# An antibody interface on the LexA repressor of Longispora

A glutamate on a helix near the amino terminus was the most distinctive residue of the chosen site on the Longispora repressor LexA, where its carboxylate lay among threonines, serines and a short glycine-containing loop. The binder was an antibody Fv, numbered here sequentially along each chain. All structures and binding effects were computed, and none was measured experimentally.

Target sequence: MIELLTDTRREVLATIAGYTRSHGYPPSLREVAASTGLSTTTTDYHLRRLANGGYVRRDYGRSRSLVLTDLGSAVAL

Starting binder: VH: EVQLQESGPSLVKPSQTLSLTCSVTGDSSSTFRWSWIRKFPGNKLEYMGYINNTGITNYHPSLKSRISITRDTSKNQYYLQLNSVTTEDTATYYCASGTGDVWGAGTTVTVSS VL: DIVLTQSPATLSVTPGDSVSLSCRASQSVVDALHWYQQKSHESPRLLIKYISTLESGIPSRFSGSGSGTDFTLSINSVETEDFGMYFCQQNLELLPTFGGGTKLEIK

In silico complex, binder last:
Amino acid sequence: MIELLTDTRREVLATIAGYTRSHGYPPSLREVAASTGLSTTTTDYHLRRLANGGYVRRDYGRSRSLVLTDLGSAVAL
Amino acid sequence: EVQLQESGPSLVKPSQTLSLTCSVTGDSSSTFRWSWIRKFPGNKLEYMGYINNTGITNYHPSLKSRISITRDTSKNQYYLQLNSVTTEDTATYYCASGTGDVWGAGTTVTVSS
Amino acid sequence: DIVLTQSPATLSVTPGDSVSLSCRASQSVVDALHWYQQKSHESPRLLIKYISTLESGIPSRFSGSGSGTDFTLSINSVETEDFGMYFCQQNLELLPTFGGGTKLEIK
């Protein structure tokens, strides 16, 4: 099944990119949730869909491990 | 706390542009999104769209061709433009902050000749 | 695309009755389901966010439950101030949608 990039997930991706650009490190799950007004559960749902689509990578055992792939970076702009 | 107040005309003729202003007072520093929502006669609610803190907008698909939401952060004001209105645009228009936790009082707009 | 269907359209009750209002989603909304109240001549007010979390200042007679596609707002012992419209809303997508509403009215 093809993983579609919805308007919501585009905004989540842009949020990650913008935060990383201005801070020099990636946002935490909670910071993404706060920036979008979503719960951490709903935010995690979108991040899983982005990871499945190849737009982000993350290490669930590490804080601030959310990294845009080359594809994610290209789409976030 | 944040407070919201809508302002604009109460009567607009068909084919004209509806322009509304949301004026924000109080502490808005933690607010990330500003929305426009309308309630039609018959109590149906429609989420028209929003603008976030970085200027990204998202609009209801049926309105995309004629809606614009903009902001002037120096005035703490957010604006709705809806082009080419018809009588079906008659509604009470609300601005809201965040996830919908604070709403303005609403302004009723009638579209009529 | 996510459609929320509320039932019943109208619910007529006597103060003191306990009631349940239904919201059914066309697809799973995870936990992103919220409830609003709107009384005559007032703005909508958020009652419950994320299925079951009561907003500050909302009486404890209100509660929310459900999962996935089926959600319920319960009012234990309806008071006269509770009559009005109730809407569910989903924001799994950042552009939300509302249900059609349930009117709670005095019998």
């Amino acid at each position: 099944m093809i993983e579609l990039l919805t308007d919501t997930r585009r905004e989540v991706l842009a949020t990650i990119a913008g935060y990383t650009r201005s801070h020099g490190y990636p946002p935490s799950l909670r910071e993404v949730a706060a920036s979008t007004g979503l719960s951490t559960t709903t935010t995690d749902y979108h991040l899983r869909r982005l990871a499945n689509g190849g737009y982000v990578r993350r290490d669930y055992g590490r804080s601030r491990s959310l990294v845009l792939t080359d594809l994610g970076s290209a789409v976030a702009l | 706390e944040v407070q919201l107040q809508e302002s604009g005309p109460s009567l607009v003729k068909p084919s004209q542009t509806l322009s509304l202003t949301c004026s924000v007072t109080g502490d808005s520093s933690s607010t990330f999104r500003w929305s426009w929502i309308r309630k039609f006669p018959g109590n149906k609610l429609e989420y028209m769209g929003y603008i976030n803190n970085t200027g990204i907008t998202n609009y209801h698909p049926s309105l995309k061709s004629r809606i614009s939401i903009t902001r002037d952060t120096s005035k703490n004001q957010y604006y709705l433009q809806l082009n080419s209105v018809t009588t079906e645009d008659t509604a009470t228009y609300y601005c809201a902050s965040g996830t919908g936790d604070v709403w303005g009082a609403g302004t009723t707009v009638t579209v009529s000749s | 695309d996510i459609v929320l269907t509320q039932s019943p359209a109208t619910l007529s009750v006597t103060p003191g009755d306990s009631v349940s209002l239904s919201c059914r989603a066309s697809q799973s909304v995870v936990d992103a389901l919220h409830w609003y109240q709107q009384k005559s001549h007032e703005s909508p007010r958020l009652l419950i966010k994320y299925i079951s979390t009561l907003e500050s200042g909302i009486p404890s007679r209100f509660s929310g439950s459900g999962s996935g596609t089926d959600f319920t707002l319960s009012i234990n012992s309806v008071e006269t101030e509770d009559f009005g419209m109730y809407f569910c809303q989903q924001n799994l997508e950042l552009l939300p949608t509302f249900g059609g509403g349930t009117k709670l009215e005095i019998k």

In the starting model, the heavy chain faced target Asp7, Glu11, Thr36 and Gly37. The light chain reached from Thr8 across the Gly37 to Ser39 loop to the helix bearing Thr41, Thr42, Tyr45 and His46. Each mutant was made from the best design so far and compared with it.

## The second loops of both chains

The binder bearing heavy p.Asn52Leu, in CDR-H2, outperformed the starting design in the predictions. Asparagine had hydrogen-bonded to target Glu11, whereas leucine rested against it, and heavy Arg33 gained a salt bridge to that glutamate. Replacing a neutral polar partner may have freed the carboxylate for a charged one, although other contacts also shifted, including the loss of a salt bridge between heavy Lys64 and target Asp7. The mutation was carried forward.

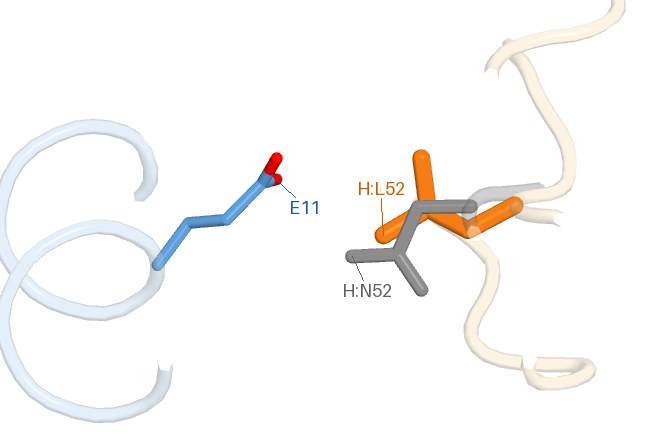
Heavy p.Asn52Leu beside target Glu11, with the old side chain in gray, the new one in orange and target residues in blue. Only one of the repeated predictions is pictured each time, with dashes for its possible hydrogen bonds; only those that persist from model to model count as bonds in the text.

With light p.Tyr50Ser added in CDR-L2, the binder was predicted to engage the target more tightly than the best design so far. Tyrosine had lain against target Ser39 and hydrogen-bonded to its backbone, while serine only grazed it. Heavy Tyr50 regained close contact with Glu11, although light Glu93 lost target Thr6 and heavy Asn58 no longer pressed on Asp7. Removing the ring perhaps let the Fv settle more comfortably. This mutation was also kept.

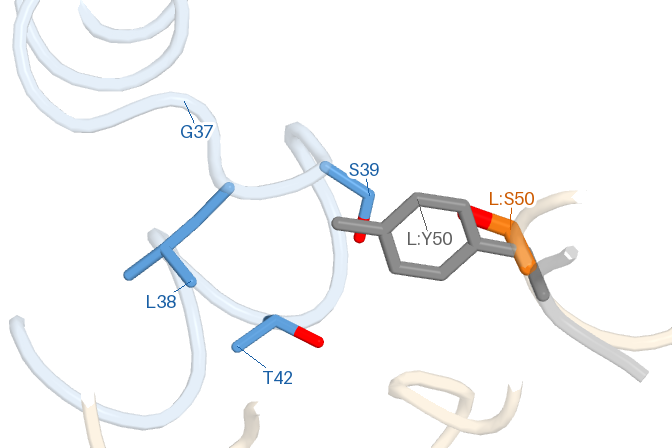
Light p.Tyr50Ser with target Gly37, Leu38, Ser39 and Thr42.

For heavy p.Tyr50Asn, in CDR-H2, the computed verdict was a greatly impaired binder. This tyrosine had both lain against target Glu11 and hydrogen-bonded to it, but the shorter asparagine held no lasting contact. Heavy Arg33 also lost its salt bridge and shifted from the Thr36 backbone to that of Gly37. The tyrosine therefore seemed to help organize the surroundings of the glutamate.

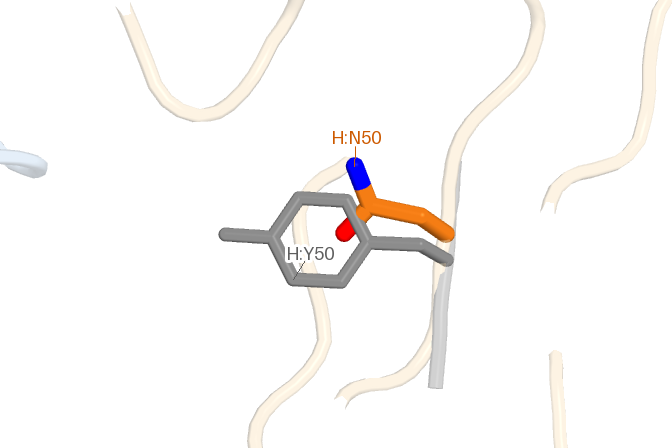
Heavy p.Tyr50Asn, with the earlier binder superposed on the mutant's pose.

## The light chain along the helices and connecting loop

Light p.Glu93Asp, in CDR-L3, made the binder hold the target less tightly in the model. Glutamate had hydrogen-bonded to target Thr8, which aspartate scarcely reached, and heavy Phe32 lost contact with Ser35. Because the charge was unchanged, the shorter side chain was the likely cause.

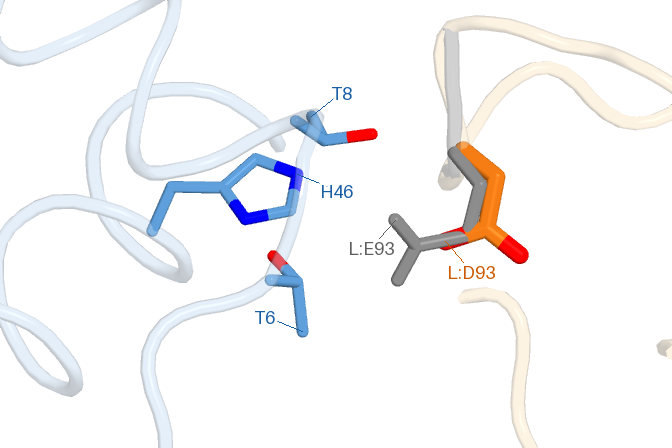
Light p.Glu93Asp with target Thr6, Thr8 and His46.

Relative to the best design so far, light p.Asn91Val sharply lowered predicted affinity. This CDR-L3 asparagine had only brushed target Gly37 and Leu38, yet the mutant could not be placed reliably on the target. Such faint contacts did not explain the loss, though a branched, nonpolar residue might have disturbed the loop's shape.

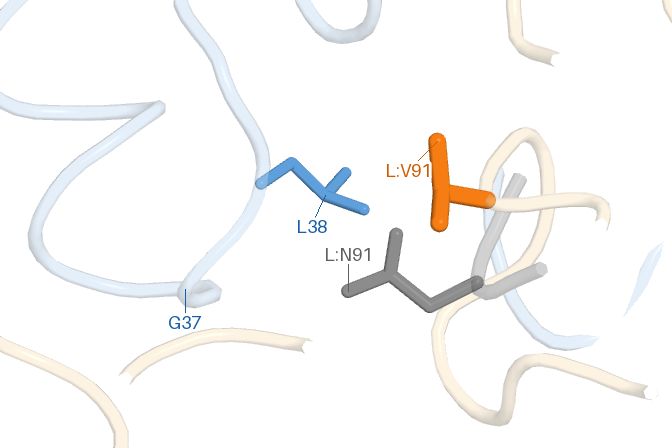
Light p.Asn91Val with target Gly37 and Leu38.

The binder bearing light p.Ala32Leu, in CDR-L1, fell far short of the best design so far in the calculations. Alanine had sat at the edge of contact with target Thr42, and leucine yielded no dependable complex. There was probably too little room for the larger side chain.

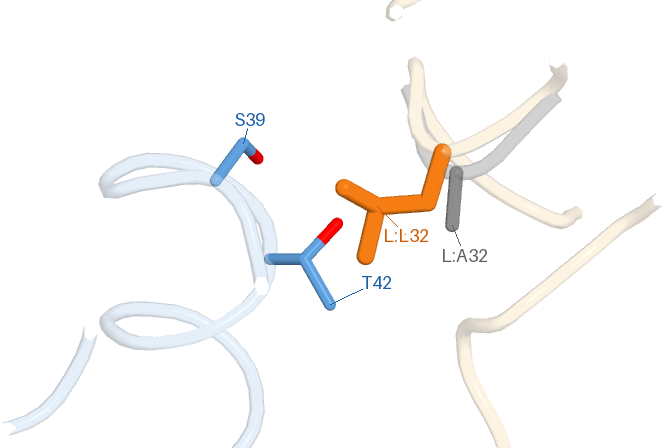
Light p.Ala32Leu near target Ser39 and Thr42, with the mutant superposed on the earlier pose.

With light p.Asp31Tyr, also in CDR-L1, the binder was expected to engage the target much less tightly. Aspartate had hydrogen-bonded to target Ser39 and Thr42 while lying against Thr41, and the tyrosine mutant had no well-defined binding position. A compact carboxylate can accept hydrogen bonds from neighboring hydroxyls, an arrangement that a bulky ring was unlikely to reproduce.

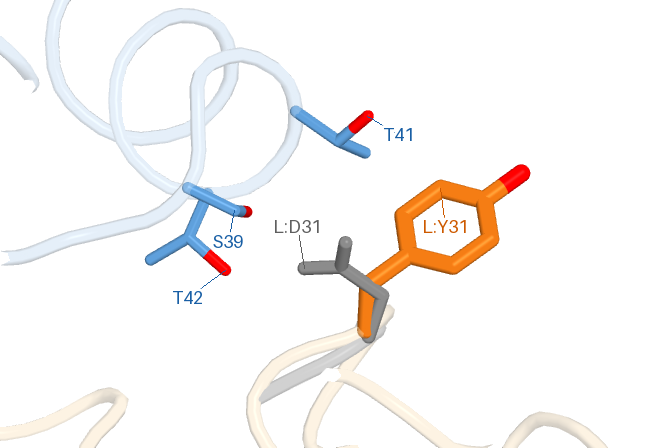
Light p.Asp31Tyr near target Ser39, Thr41 and Thr42, with the mutant superposed on the earlier pose.

For light p.Asp31Ser, the prediction was a severely impaired binder. Again no trustworthy complex emerged to replace the aspartate's bonds to Ser39 and Thr42. Since a small hydroxyl side chain fared poorly as well, bulk alone could not account for both results, and the carboxylate itself appeared to matter.

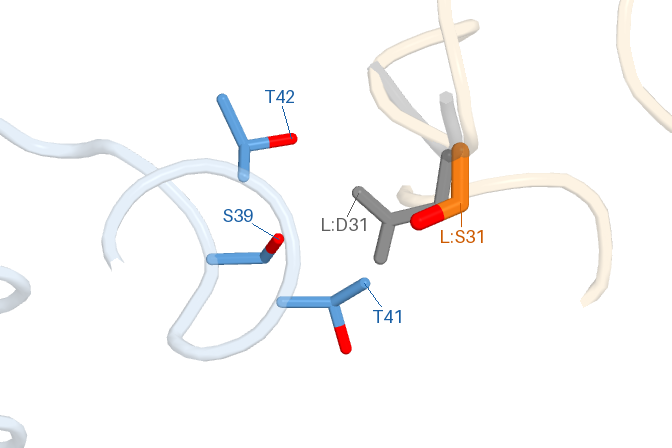
Light p.Asp31Ser near target Ser39, Thr41 and Thr42, with the mutant superposed on the earlier pose.

## The first heavy-chain loop

Put simply, heavy p.Arg33Asn made the binder's predicted hold on the target far weaker. This CDR-H1 arginine had linked separate parts of the site, forming a salt bridge with Glu11 and a hydrogen bond to the Thr36 backbone. Asparagine offered neither its charge nor its reach, and the mutant's placement was uncertain.

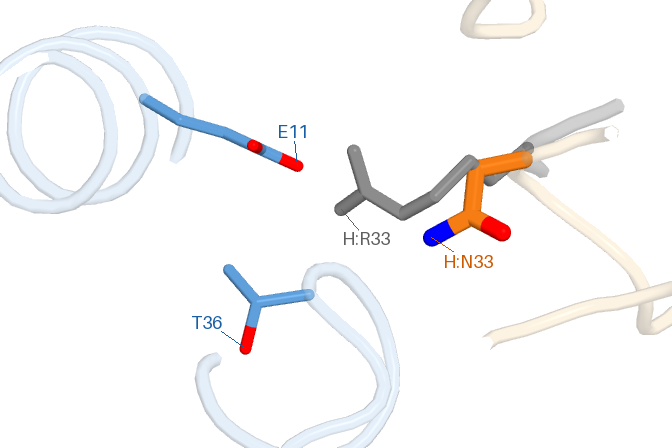
Heavy p.Arg33Asn with target Glu11 and Thr36.

Against the same baseline, heavy p.Arg33Lys greatly reduced computed affinity. Lysine kept the bond to the Thr36 backbone, and light Leu94 gained contact with that threonine, but the salt bridge to Glu11 disappeared. Positive charge was apparently insufficient: spanning both partners seemed to require arginine's broad guanidinium group.

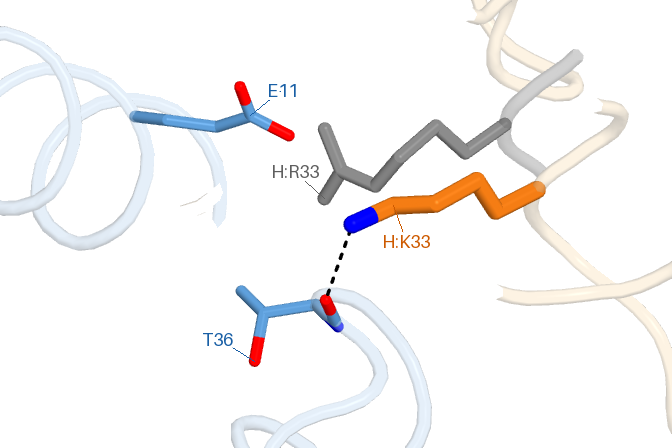
Heavy p.Arg33Lys with target Glu11 and Thr36.

## The third light-chain loop and nearby framework

The binder bearing light p.Leu92Met performed far below the best design so far in the model. Like leucine, methionine lay against target Tyr45 and hydrogen-bonded through its backbone to His46. The unchanged contacts left this result unexplained.

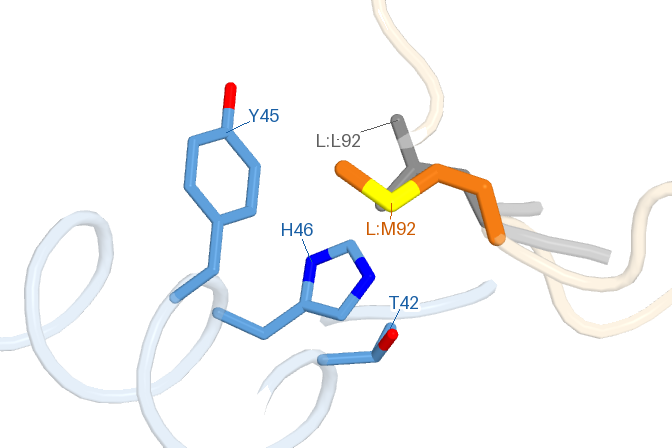
Light p.Leu92Met with target Thr42, Tyr45 and His46.

With light p.Leu94Val, the binder was predicted to engage LexA far more weakly. Leucine had nestled among target Thr8, Glu11 and Leu38. Valine kept Thr8, including the backbone hydrogen bond, and Leu38, but touched Asp7 in place of Glu11. The heavy Arg33 salt bridge and the light Asp31 hydrogen bonds were lost as well, suggesting that the shorter side chain altered the seating of both chains.

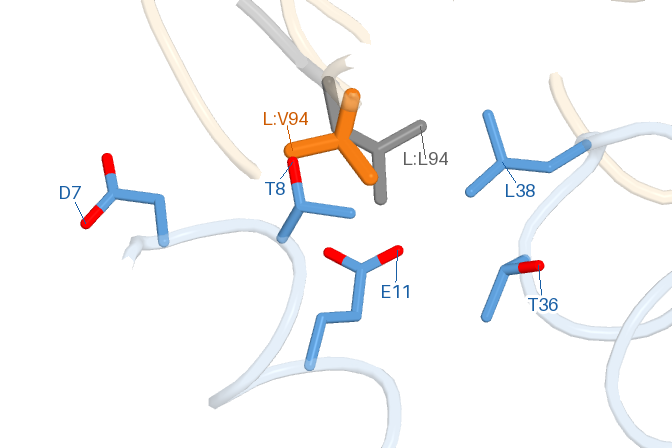
Light p.Leu94Val with target Asp7, Thr8, Glu11, Thr36 and Leu38.

For light p.Lys49Phe, in the framework beside CDR-L2, the computed verdict was a much poorer binder. Lysine had made only glancing contact with target Gly37, and the mutant gave no reliable binding arrangement. That contact offered little explanation, although a rigid ring might have crowded the loop.

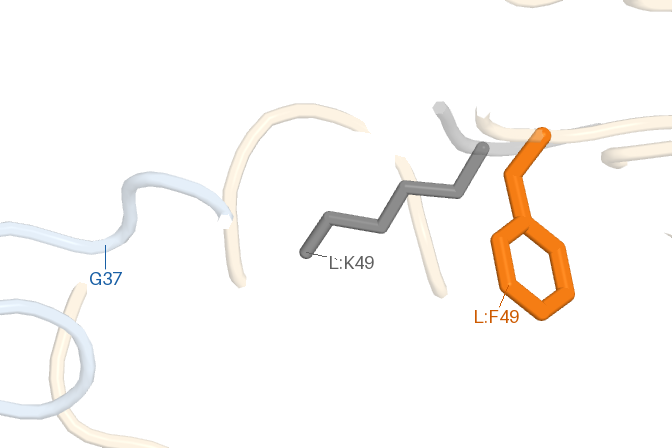
Light p.Lys49Phe with target Gly37.

## The heavy chain facing the acidic helix

Heavy p.Asn58Asp, in CDR-H2, greatly loosened the binder's modelled grip. Asparagine had hydrogen-bonded to target Asp7, and with aspartate the complex could not be modelled with confidence. Exchanging an amide donor for a carboxylate probably set like charges against each other.

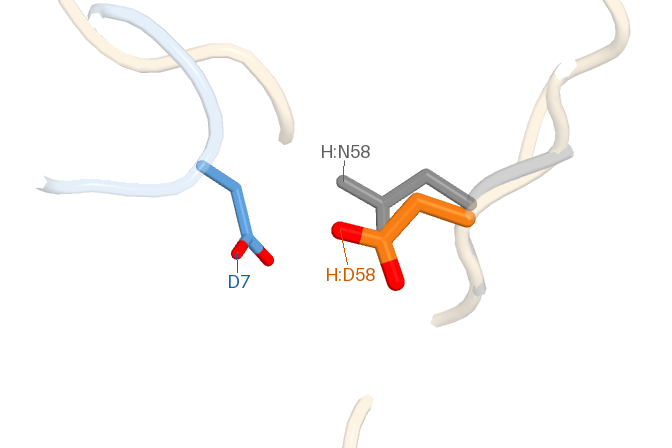
Heavy p.Asn58Asp near target Asp7, with the mutant superposed on the earlier pose.

Compared with the best design so far, heavy p.Arg33Gln lowered predicted affinity by a wide margin. The bonds to Glu11 and Thr36 were gone, and the binder adopted a different pose in which glutamine merely skimmed target Glu3. Together with the asparagine and lysine mutants, this suggested a need for both the charge and the shape of arginine.

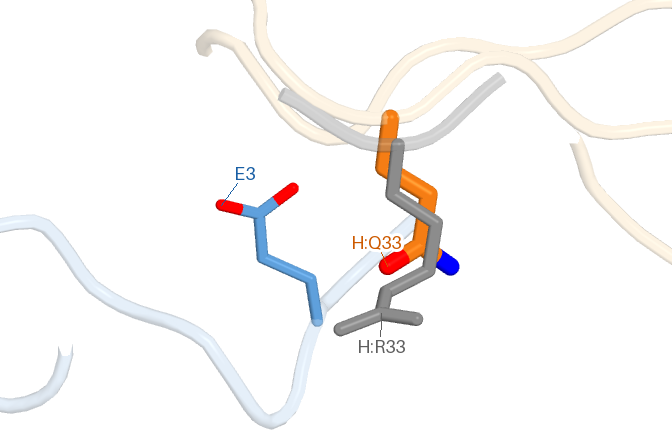
Heavy p.Arg33Gln near target Glu3, with the earlier binder superposed on the mutant's pose.

The binder bearing heavy p.Leu52Phe was predicted to perform far worse than the best design so far. Phenylalanine still rested on target Glu11, but light Glu93 and Leu94 both lost their hold on Thr8, with Glu93 turning to Arg9 and Tyr45. The larger ring may have displaced the Fv, so that of the residues tried here, leucine appeared to combine nonpolar character with a suitable size.

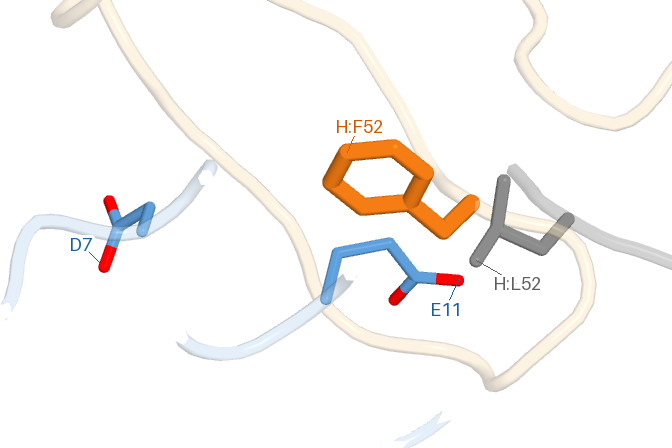
Heavy p.Leu52Phe with target Asp7 and Glu11.

## The interface as a whole

The best design overall carried heavy p.Asn52Leu and light p.Tyr50Ser. It was predicted to bind far better than the starting design, and its interface was modelled with confidence.

Final binder: VH: EVQLQESGPSLVKPSQTLSLTCSVTGDSSSTFRWSWIRKFPGNKLEYMGYILNTGITNYHPSLKSRISITRDTSKNQYYLQLNSVTTEDTATYYCASGTGDVWGAGTTVTVSS VL: DIVLTQSPATLSVTPGDSVSLSCRASQSVVDALHWYQQKSHESPRLLIKSISTLESGIPSRFSGSGSGTDFTLSINSVETEDFGMYFCQQNLELLPTFGGGTKLEIK

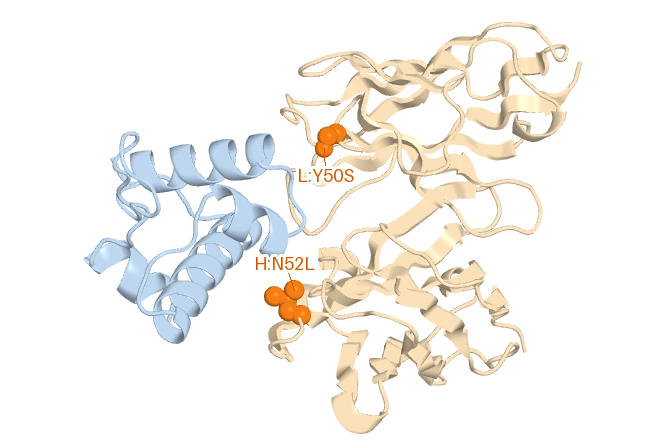
The final complex, with the target in pale blue, the binder in pale orange and the side chains of heavy p.Asn52Leu and light p.Tyr50Ser as orange spheres.

Around target Glu11, the predictions favored arginine at heavy 33 to bridge the carboxylate and the Thr36 backbone, tyrosine at heavy 50 for a hydrogen bond and a broad surface, and leucine at heavy 52. Target Asp7 was better matched by a neutral amide at heavy 58 than by another acid. On the light chain, they favored aspartate at 31 for the Ser39 and Thr42 hydroxyls, the reach of glutamate at 93 for Thr8, and leucine at both 92, against Tyr45, and 94, among Thr8, Glu11 and Leu38.

Near the target loop and Thr42, the models preferred small residues at light 32 and 50, with light Lys49 and Asn91 retained despite their faint contacts. The changes to avoid were added bulk at these margins or at heavy 52, shortening of the side chains that reached Glu11 and Thr8, and the replacement of heavy Arg33 or light Asp31, even by another polar residue.